# Recognizing a PepSY-like domain: aromatic rings among charged loops

A binder for this site has to cover two kinds of chemistry at once. Aromatic and aliphatic side chains offer surface to bury, but among them lie charged and polar groups that give up water only at a cost. The target is a beta-lactamase-inhibitor-like PepSY-like domain-containing protein from Bacteroidales, and the binder is a 92-residue miniprotein that meets it mainly through two helices. All structures and changes in binding described here are computed predictions, not measurements.

Target sequence: MKKVVLMVLACSLAAGCATTPKSKYKSVNENEVPEKYTKDFHKRRADIEQVSWQMVDSNCYIASFKSNDNLVNMKFKNTAVETSWNVPMEYTPSNIVDYIKANYDGFKIEEVNIVEIRNKKTYRVDLAKKKETKLLEFDLMGEFIREVEL

Starting binder: SEEDEDEYYIFKVDVPARLEDEEDEKGRRLLKYLRMLLTGLAPTTTKAKLEEIKQYAELIAKQAGYKADIKVKIYDEEEKTIEVDLKLSKLN

This is the structural model for those sequences.
């Protein structure tokens, strides 16, 4: 009797660290994803055999997969395809950090991602200050493009 | 149209990579990141897109104190594979 409770408690603690419930969206099996998206994914990434899917809504799905040991997200909505992956702060261009210090006083960088849309890659940088959030976009050379409307 | 499909679908990107000093942990992490960036290369209708990503990878490496030597080869047009040789060495 106590073994089951202990195992659940230990698994819950480990699972809380390893399987963060911050997966925003409902996981779905690939056969539950509209065929137009799964066909497009496998045509783009014929090299990927293991992919997990999440449903954002009835017309928006995310494929998540490992590529060279890195987690990649590919988001499908109608004809739009957006690929993204996280950038560690140590590899974020210093001119991006300097720009934010100079122009967004008091904001903290929470996350930096590379986002690719139609073969164009940009940095998207999530900022927060108390309850206020901002999303900035920079080109690959670290030059500011715009503040993205949320 | 098959031509339209080629414009929308990327080549497979193989990134054989080596680090001058394999015991350099910072260099190994940077190498992993640069491989990730380069594997996101999509074959484009223009050389400019590939050069932009290459220049960015070189910039990241330089800011971290490294030189990235990046050579792009079109390996197999039938399978649409691009090979990107990446060599990473410390600048000192």
């Amino acid at each position: 009797m106590k073994k089951v409770v202990l195992m659940v408690l230990a698994c819950s603690l480990a699972a809380g660290c390893a399987t963060t419930p911050k997966s925003k969206y409902k996981s779905v099996n690939e056969n539950e994803v509209p065929e137009k998206y799964t066909k497009d994914f496998h045509k783009r990434r014929a090299d990927i055999e293991q992919v997990s899917w999440q449903m954002v809504d009835s017309n928006c799905y995310i494929a998540s997969f490992k590529s060279n040991d890195n987690l990649v997200n590919m988001k499908f909505k109608n004809t739009a395809v957006e690929t993204s992956w996280n950038v560690p702060m140590e590899y974020t261009p210093s001119n991006i950090v300097d720009y934010i210090k100079a122009n967004y006083d008091g904001f903290k960088i929470e996350e930096v991602n590379i986002v690719e849309i139609r073969n164009k890659k940009t940095y998207r940088v999530d900022l927060a200050k108390k309850k206020e959030t901002k999303l900035l976009e920079f080109d690959l050379m670290g030059e500011f493009i715009r503040e993205v409307e949320l | 149209s098959e031509e339209d499909e080629d414009e929308y679908y990327i080549f497979k990107v193989d990134v054989p990579a080596r680090l001058e000093d394999e015991e350099d942990e910072k260099g190994r992490r940077l190498l992993k990141y640069l491989r990730m960036l380069l594997t996101g290369l999509a074959p484009t209708t223009t050389k400019a897109k590939l050069e932009e990503i290459k220049q960015y990878a070189e910039l990241i490496a330089k800011q971290a104190g490294y030189k990235a030597d990046i050579k792009v080869k079109i390996y197999d047009e039938e399978e649409k594979t691009i090979e990107v040789d990446l060599k990473l060495s410390k600048l000192n």

Each variant is made from the best design so far and compared with it. Mutations are always in the binder.

## The first helix and its flanking contacts

Leu30Ile alters a first-helix leucine that packs against the target's Tyr91 and hydrogen-bonds to it through the backbone. The mutation is predicted to be neutral and is not kept. Isoleucine only grazes the tyrosine, but the binder shifts and its Thr44 gains a hydrogen bond to the target's Glu116, so the loss may be offset.

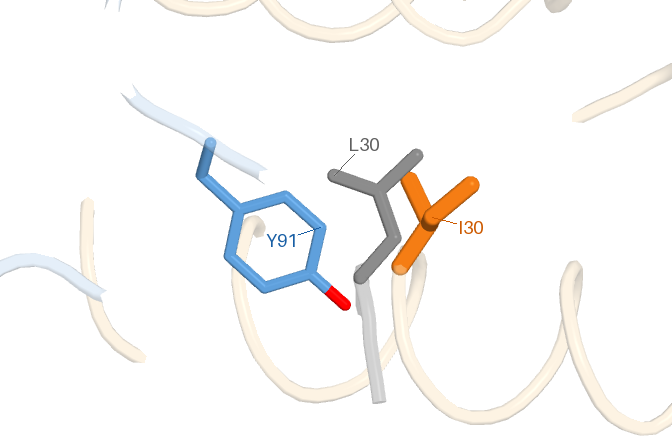
Leu30Ile beside the target's Tyr91, with the old side chain gray, the new one orange and target residues blue. Dashes in these pictures mark polar contacts in a single prediction; the discussion ignores those that don't recur across predictions.

Farther along the helix, Leu41Val shortens a side chain that only brushes the target's Lys121. This is expected to neither help nor hurt, and leucine stays. Valine packs against the lysine and forms a backbone hydrogen bond to it, without apparent advantage.

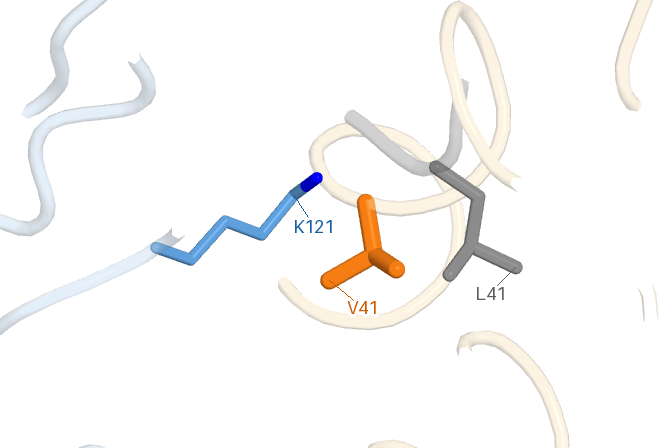
Leu41Val with the target's Lys121.

Arg29Asp reverses the charge of a first-helix residue in glancing contact with the target's Glu90 and Tyr91. The variant is an equally good predicted binder and is set aside. The binder settles differently, with backbone hydrogen bonds from Asp29 to the target's Tyr91 and from Leu41 to the target's Lys121. Indifference to charge suggests that this side chain is peripheral.

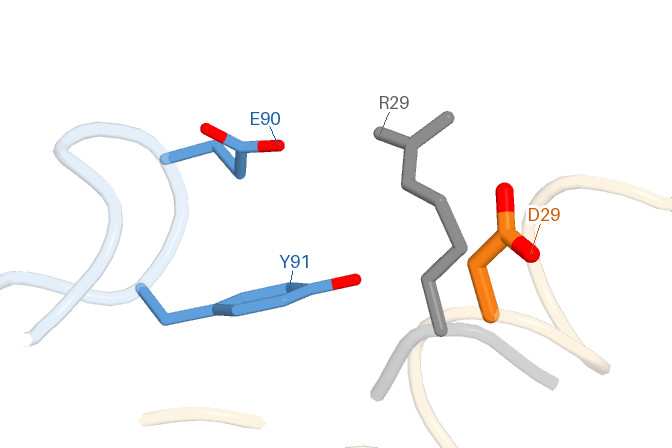
Arg29Asp near the target's Glu90 and Tyr91.

## The middle of the two helices

In the second helix, Tyr56 lies against the target's Ile114, Tyr123 and Leu140, and hydrogen-bonds to Tyr123. Tyr56Lys is predicted to be deleterious, and tyrosine is retained. No bound arrangement can be modelled with confidence, so the lysine's contacts are unknown. A flexible, charged chain is probably a poor substitute for a broad ring on this largely nonpolar patch.

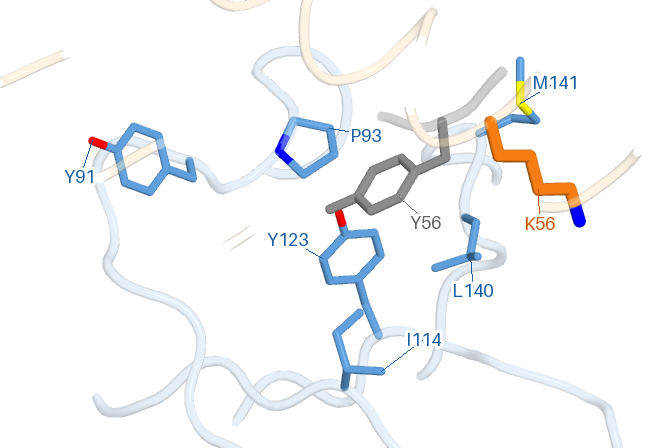
Tyr56Lys among target residues including Ile114, Tyr123 and Leu140.

Gly40Gln adds a side chain to the first helix where glycine scarcely reaches the target's Trp85. The result is a far better predicted binder, which becomes the best design so far. Glutamine packs on the tryptophan and hydrogen-bonds to the target's Ser67, while the binder shifts and its Thr44 bonds to the target's Glu116. The new side chain likely fills empty space, and glutamine also favors a helix more than glycine does.

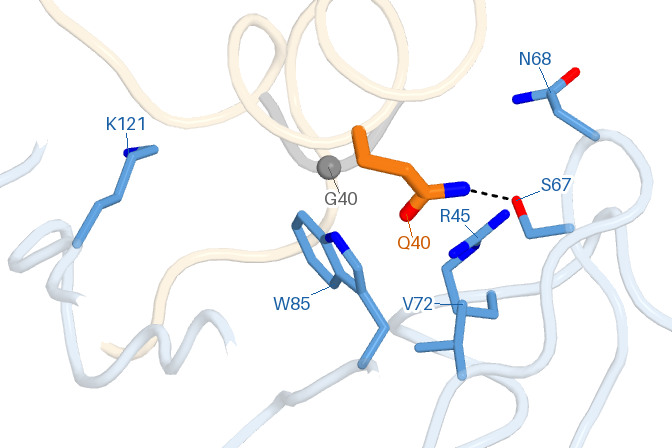
Gly40Gln with target residues including Ser67, Val72 and Trp85.

## Along the second helix

Ile53 rests against the target's Lys121. Replacing it through Ile53Met is expected to hurt, so isoleucine remains. Methionine makes only faint contact with the lysine, and the binder's Thr39 and Thr44 lose their contacts with the target's Asn68 and Glu116, respectively. The stiffer, branched isoleucine may be better at holding this edge in place.

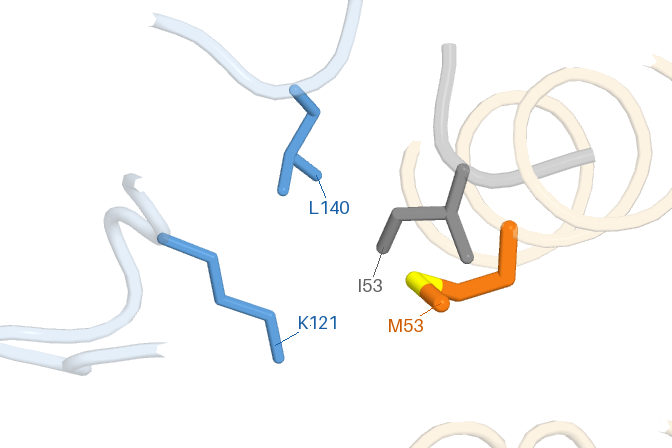
Ile53Met near the target's Lys121 and Leu140.

Gln63Asn removes one methylene from a side chain that packs on the target's Pro93 and Ser94 and hydrogen-bonds to Ser94 and to the backbone of Thr92 and Ser94. The mutation is predicted to be strongly deleterious and is dropped. Asparagine only skims the proline, and the binder moves, losing target contacts at its Thr39, Thr44 and Ile60. Hydrogen bonds demand precise distances, and the same amide on a shorter stem apparently falls short.

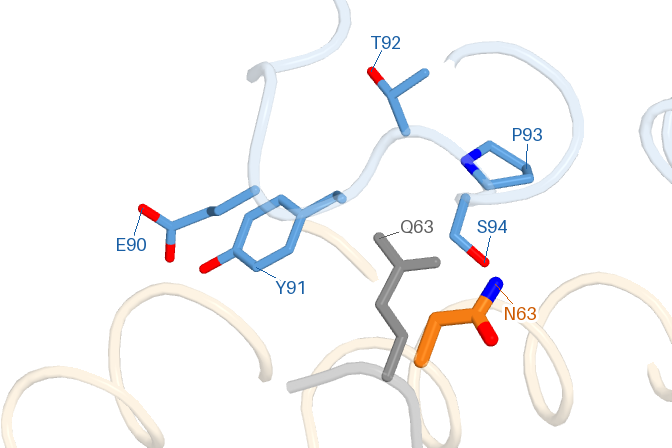
Gln63Asn beside the target's Thr92, Pro93 and Ser94.

Glu52Arg swaps the charge at a position with no persistent target contact. Its predicted effect is neutral, and glutamate stays. Arginine finds no lasting partner either, which probably explains why the two are interchangeable.

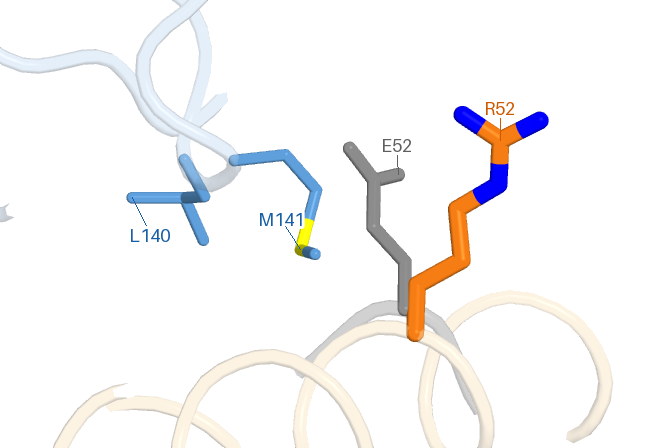
Glu52Arg with the target's Leu140 and Met141.

## The polar rim

Thr39, in the first helix, packs against the target's Asn68. Thr39Glu is expected to help, and it joins Gly40Gln in the best design so far. Glutamate forms a salt bridge with the target's Arg45 and hydrogen-bonds to its Ser67 and Asn68. The binder's Lys32 now lies against the target's Asn68 and Asp69, and its Tyr33 bonds to the target's Trp85. These gains seem to outweigh both the nearby like charge of the target's Asp47 and a lost contact between binder Ile60 and target Pro93.

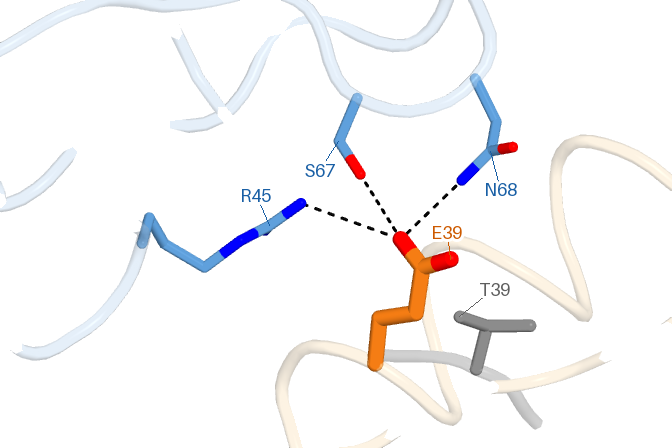
Thr39Glu with the target's Arg45, Ser67 and Asn68.

Tyr8Phe takes the hydroxyl from a loop residue that leans on the target's Arg44 and Arg118. The change is predicted to be neutral and is not carried forward. Phenylalanine holds no consistent contact with the target, so the tyrosine's packing likely contributes little.

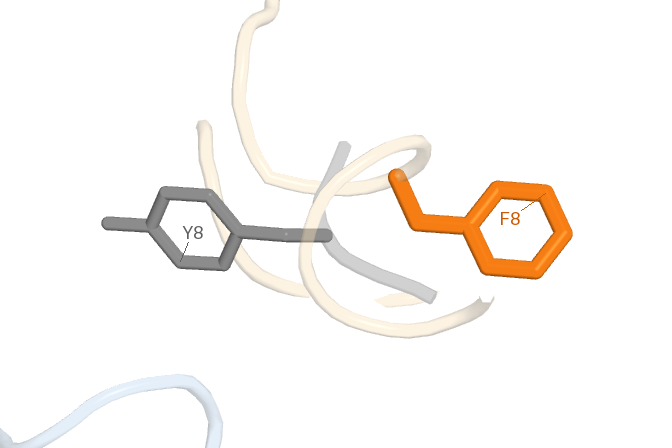
Tyr8Phe, with the old binder overlaid on the new pose and no target residue close enough to be drawn.

Lys32Ile replaces the first-helix lysine that packs on the target's Asn68 and Asp69 and forms a salt bridge with the aspartate. This variant is a much poorer predicted binder, and lysine is kept. Isoleucine touches Asn68 but cannot pair with the charge. The binder's Tyr33 and Leu37 also stop packing on the target's Trp85, and its Glu39 loses the bridge to the target's Arg45. New contacts, from binder Glu5 to target Arg118 and binder Ile60 to target Pro93, do not compensate. The lysine may therefore help to seat the whole helix.

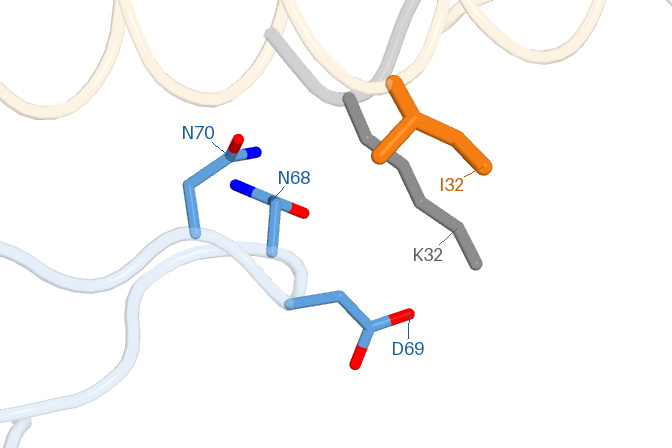
Lys32Ile beside the target's Asn68, Asp69 and Asn70.

## Around the target's tryptophan

In the best design so far, Gln40 packs on the target's Val72 and Trp85. Gln40Ser is expected to hurt greatly, and glutamine stays. Serine still touches the tryptophan but no longer packs on the valine. Although the binder's Leu41 and Ile60 gain contacts, its Tyr33 comes away from Trp85 and its Lys32 from the target's Asn68. Since glycine and serine both fare far worse than glutamine, length is probably what this position needs.

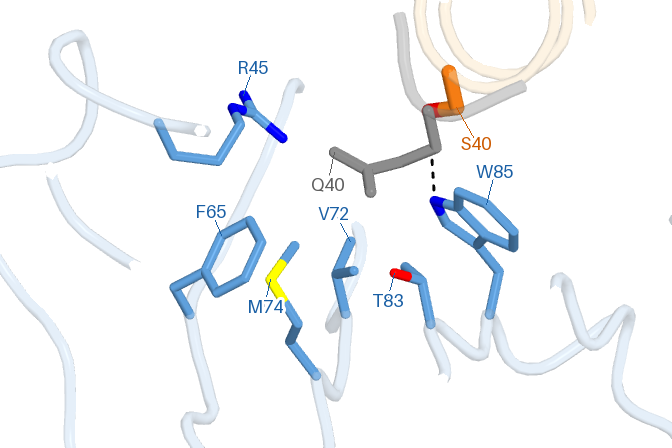
Gln40Ser among target residues including Val72, Thr83 and Trp85.

One helical turn away, Leu37Ala trims another residue that packs on the target's Trp85. The mutation is predicted to be beneficial and enters the best design so far. Alanine still contacts the ring. In the binder's second helix, Gln55 gains packing on the target's Met141, and Leu59 and Ile60 on the target's Pro93. A methyl group may suffice here, with the loss of bulk letting both helices fit more closely.

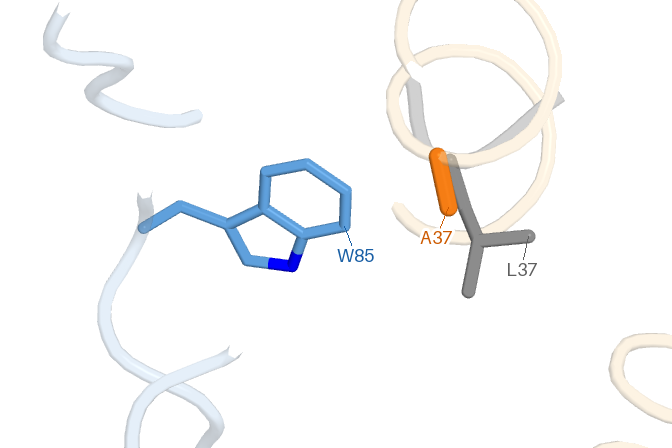
Leu37Ala against the target's Trp85.

## The connecting loop and the nonpolar face

Thr44, in the loop between the binder's helices, hydrogen-bonds to the target's Glu116. Thr44Asp is predicted to leave binding about the same and is not adopted. Aspartate gives up the bond and only grazes the target's Asn119 and Lys121. A hydrogen bond at the edge of an interface competes with water, which may be why its loss costs so little.

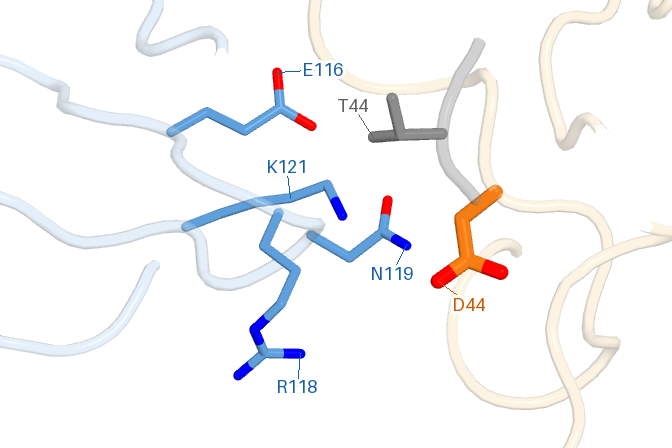
Thr44Asp near the target's Glu116, Asn119 and Lys121.

Ile60Leu moves the branch in a second-helix side chain that packs on the target's Tyr91 and Pro93. Neither help nor harm is expected, and isoleucine remains. Leucine covers the same residues, suggesting that nonpolar volume matters more here than exact shape.

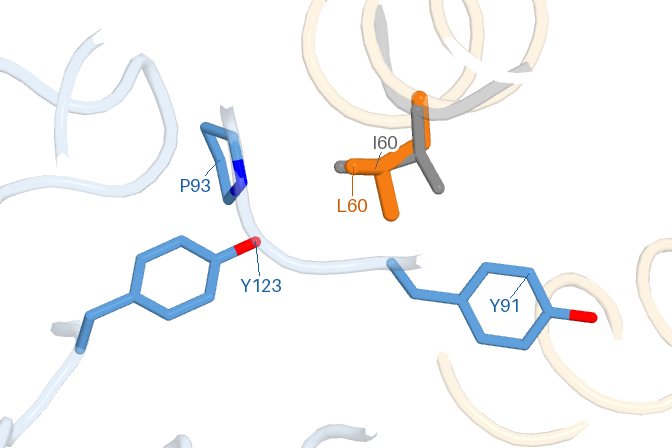
Ile60Leu with the target's Tyr91, Pro93 and Tyr123.

Leu41Trp enlarges a first-helix residue that now packs on the target's Trp85, Glu116 and Lys121. The variant is a comparable predicted binder, so leucine is retained. Tryptophan keeps those partners and extends to the target's Ile114 and Leu140. The binder's Glu52 gains a salt bridge to the target's Lys121, and its Gln40 a hydrogen bond to the target's Thr83. However, the binder's Glu39, Gln40 and Leu59 lose contact with the target's Ser67, Val72 and Pro93, respectively. Gains and losses plausibly cancel.

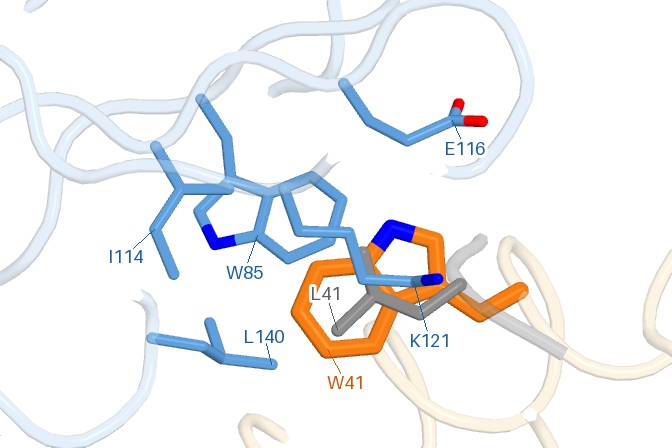
Leu41Trp among the target's Trp85, Ile114, Glu116, Lys121 and Leu140.

## What the site asks of a binder

The best design overall carries Leu37Ala + Thr39Glu + Gly40Gln. It is a far better predicted binder than the starting design, and its interface is modelled with confidence.

Final binder: SEEDEDEYYIFKVDVPARLEDEEDEKGRRLLKYLRMALEQLAPTTTKAKLEEIKQYAELIAKQAGYKADIKVKIYDEEEKTIEVDLKLSKLN

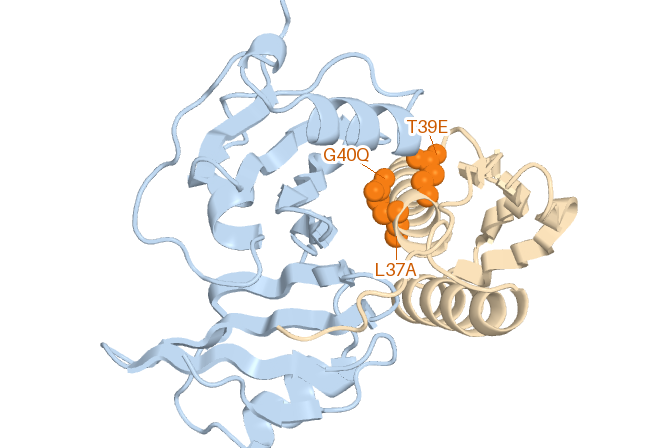
The final complex, with the target pale blue, the binder pale orange and side chains that differ from the start as orange spheres.

On the binder's first helix, the predictions favor a close fit around the target's Trp85: small alanine at position 37 and long glutamine at 40, which also reaches the target's Val72 and Thr83. The binder's Tyr33 and Met36 add to this packing, though neither is varied. At the polar rim, complementary charges are favored, with Lys32 facing the target's Asp69 and Glu39 facing the target's Arg45.

On the second helix, the predictions favor tyrosine at 56 over the target's Ile114 and Leu140, and isoleucine at 53 against the target's Lys121. Position 60 accepts isoleucine or leucine against the target's Tyr91 and Pro93, while 63 calls for glutamine's reach to bond with the target's Thr92 and Ser94.

The changes predicted to be costly are a shorter side chain at binder position 40 or 63, a nonpolar replacement for Lys32, lysine at 56 and methionine at 53. Positions 8, 29, 30, 41, 44 and 52 tolerate the substitutions tried without gaining from them. Added contact alone does not ensure better predicted binding, and the favored side chains appear to be those that reach their partners while leaving both helices well seated.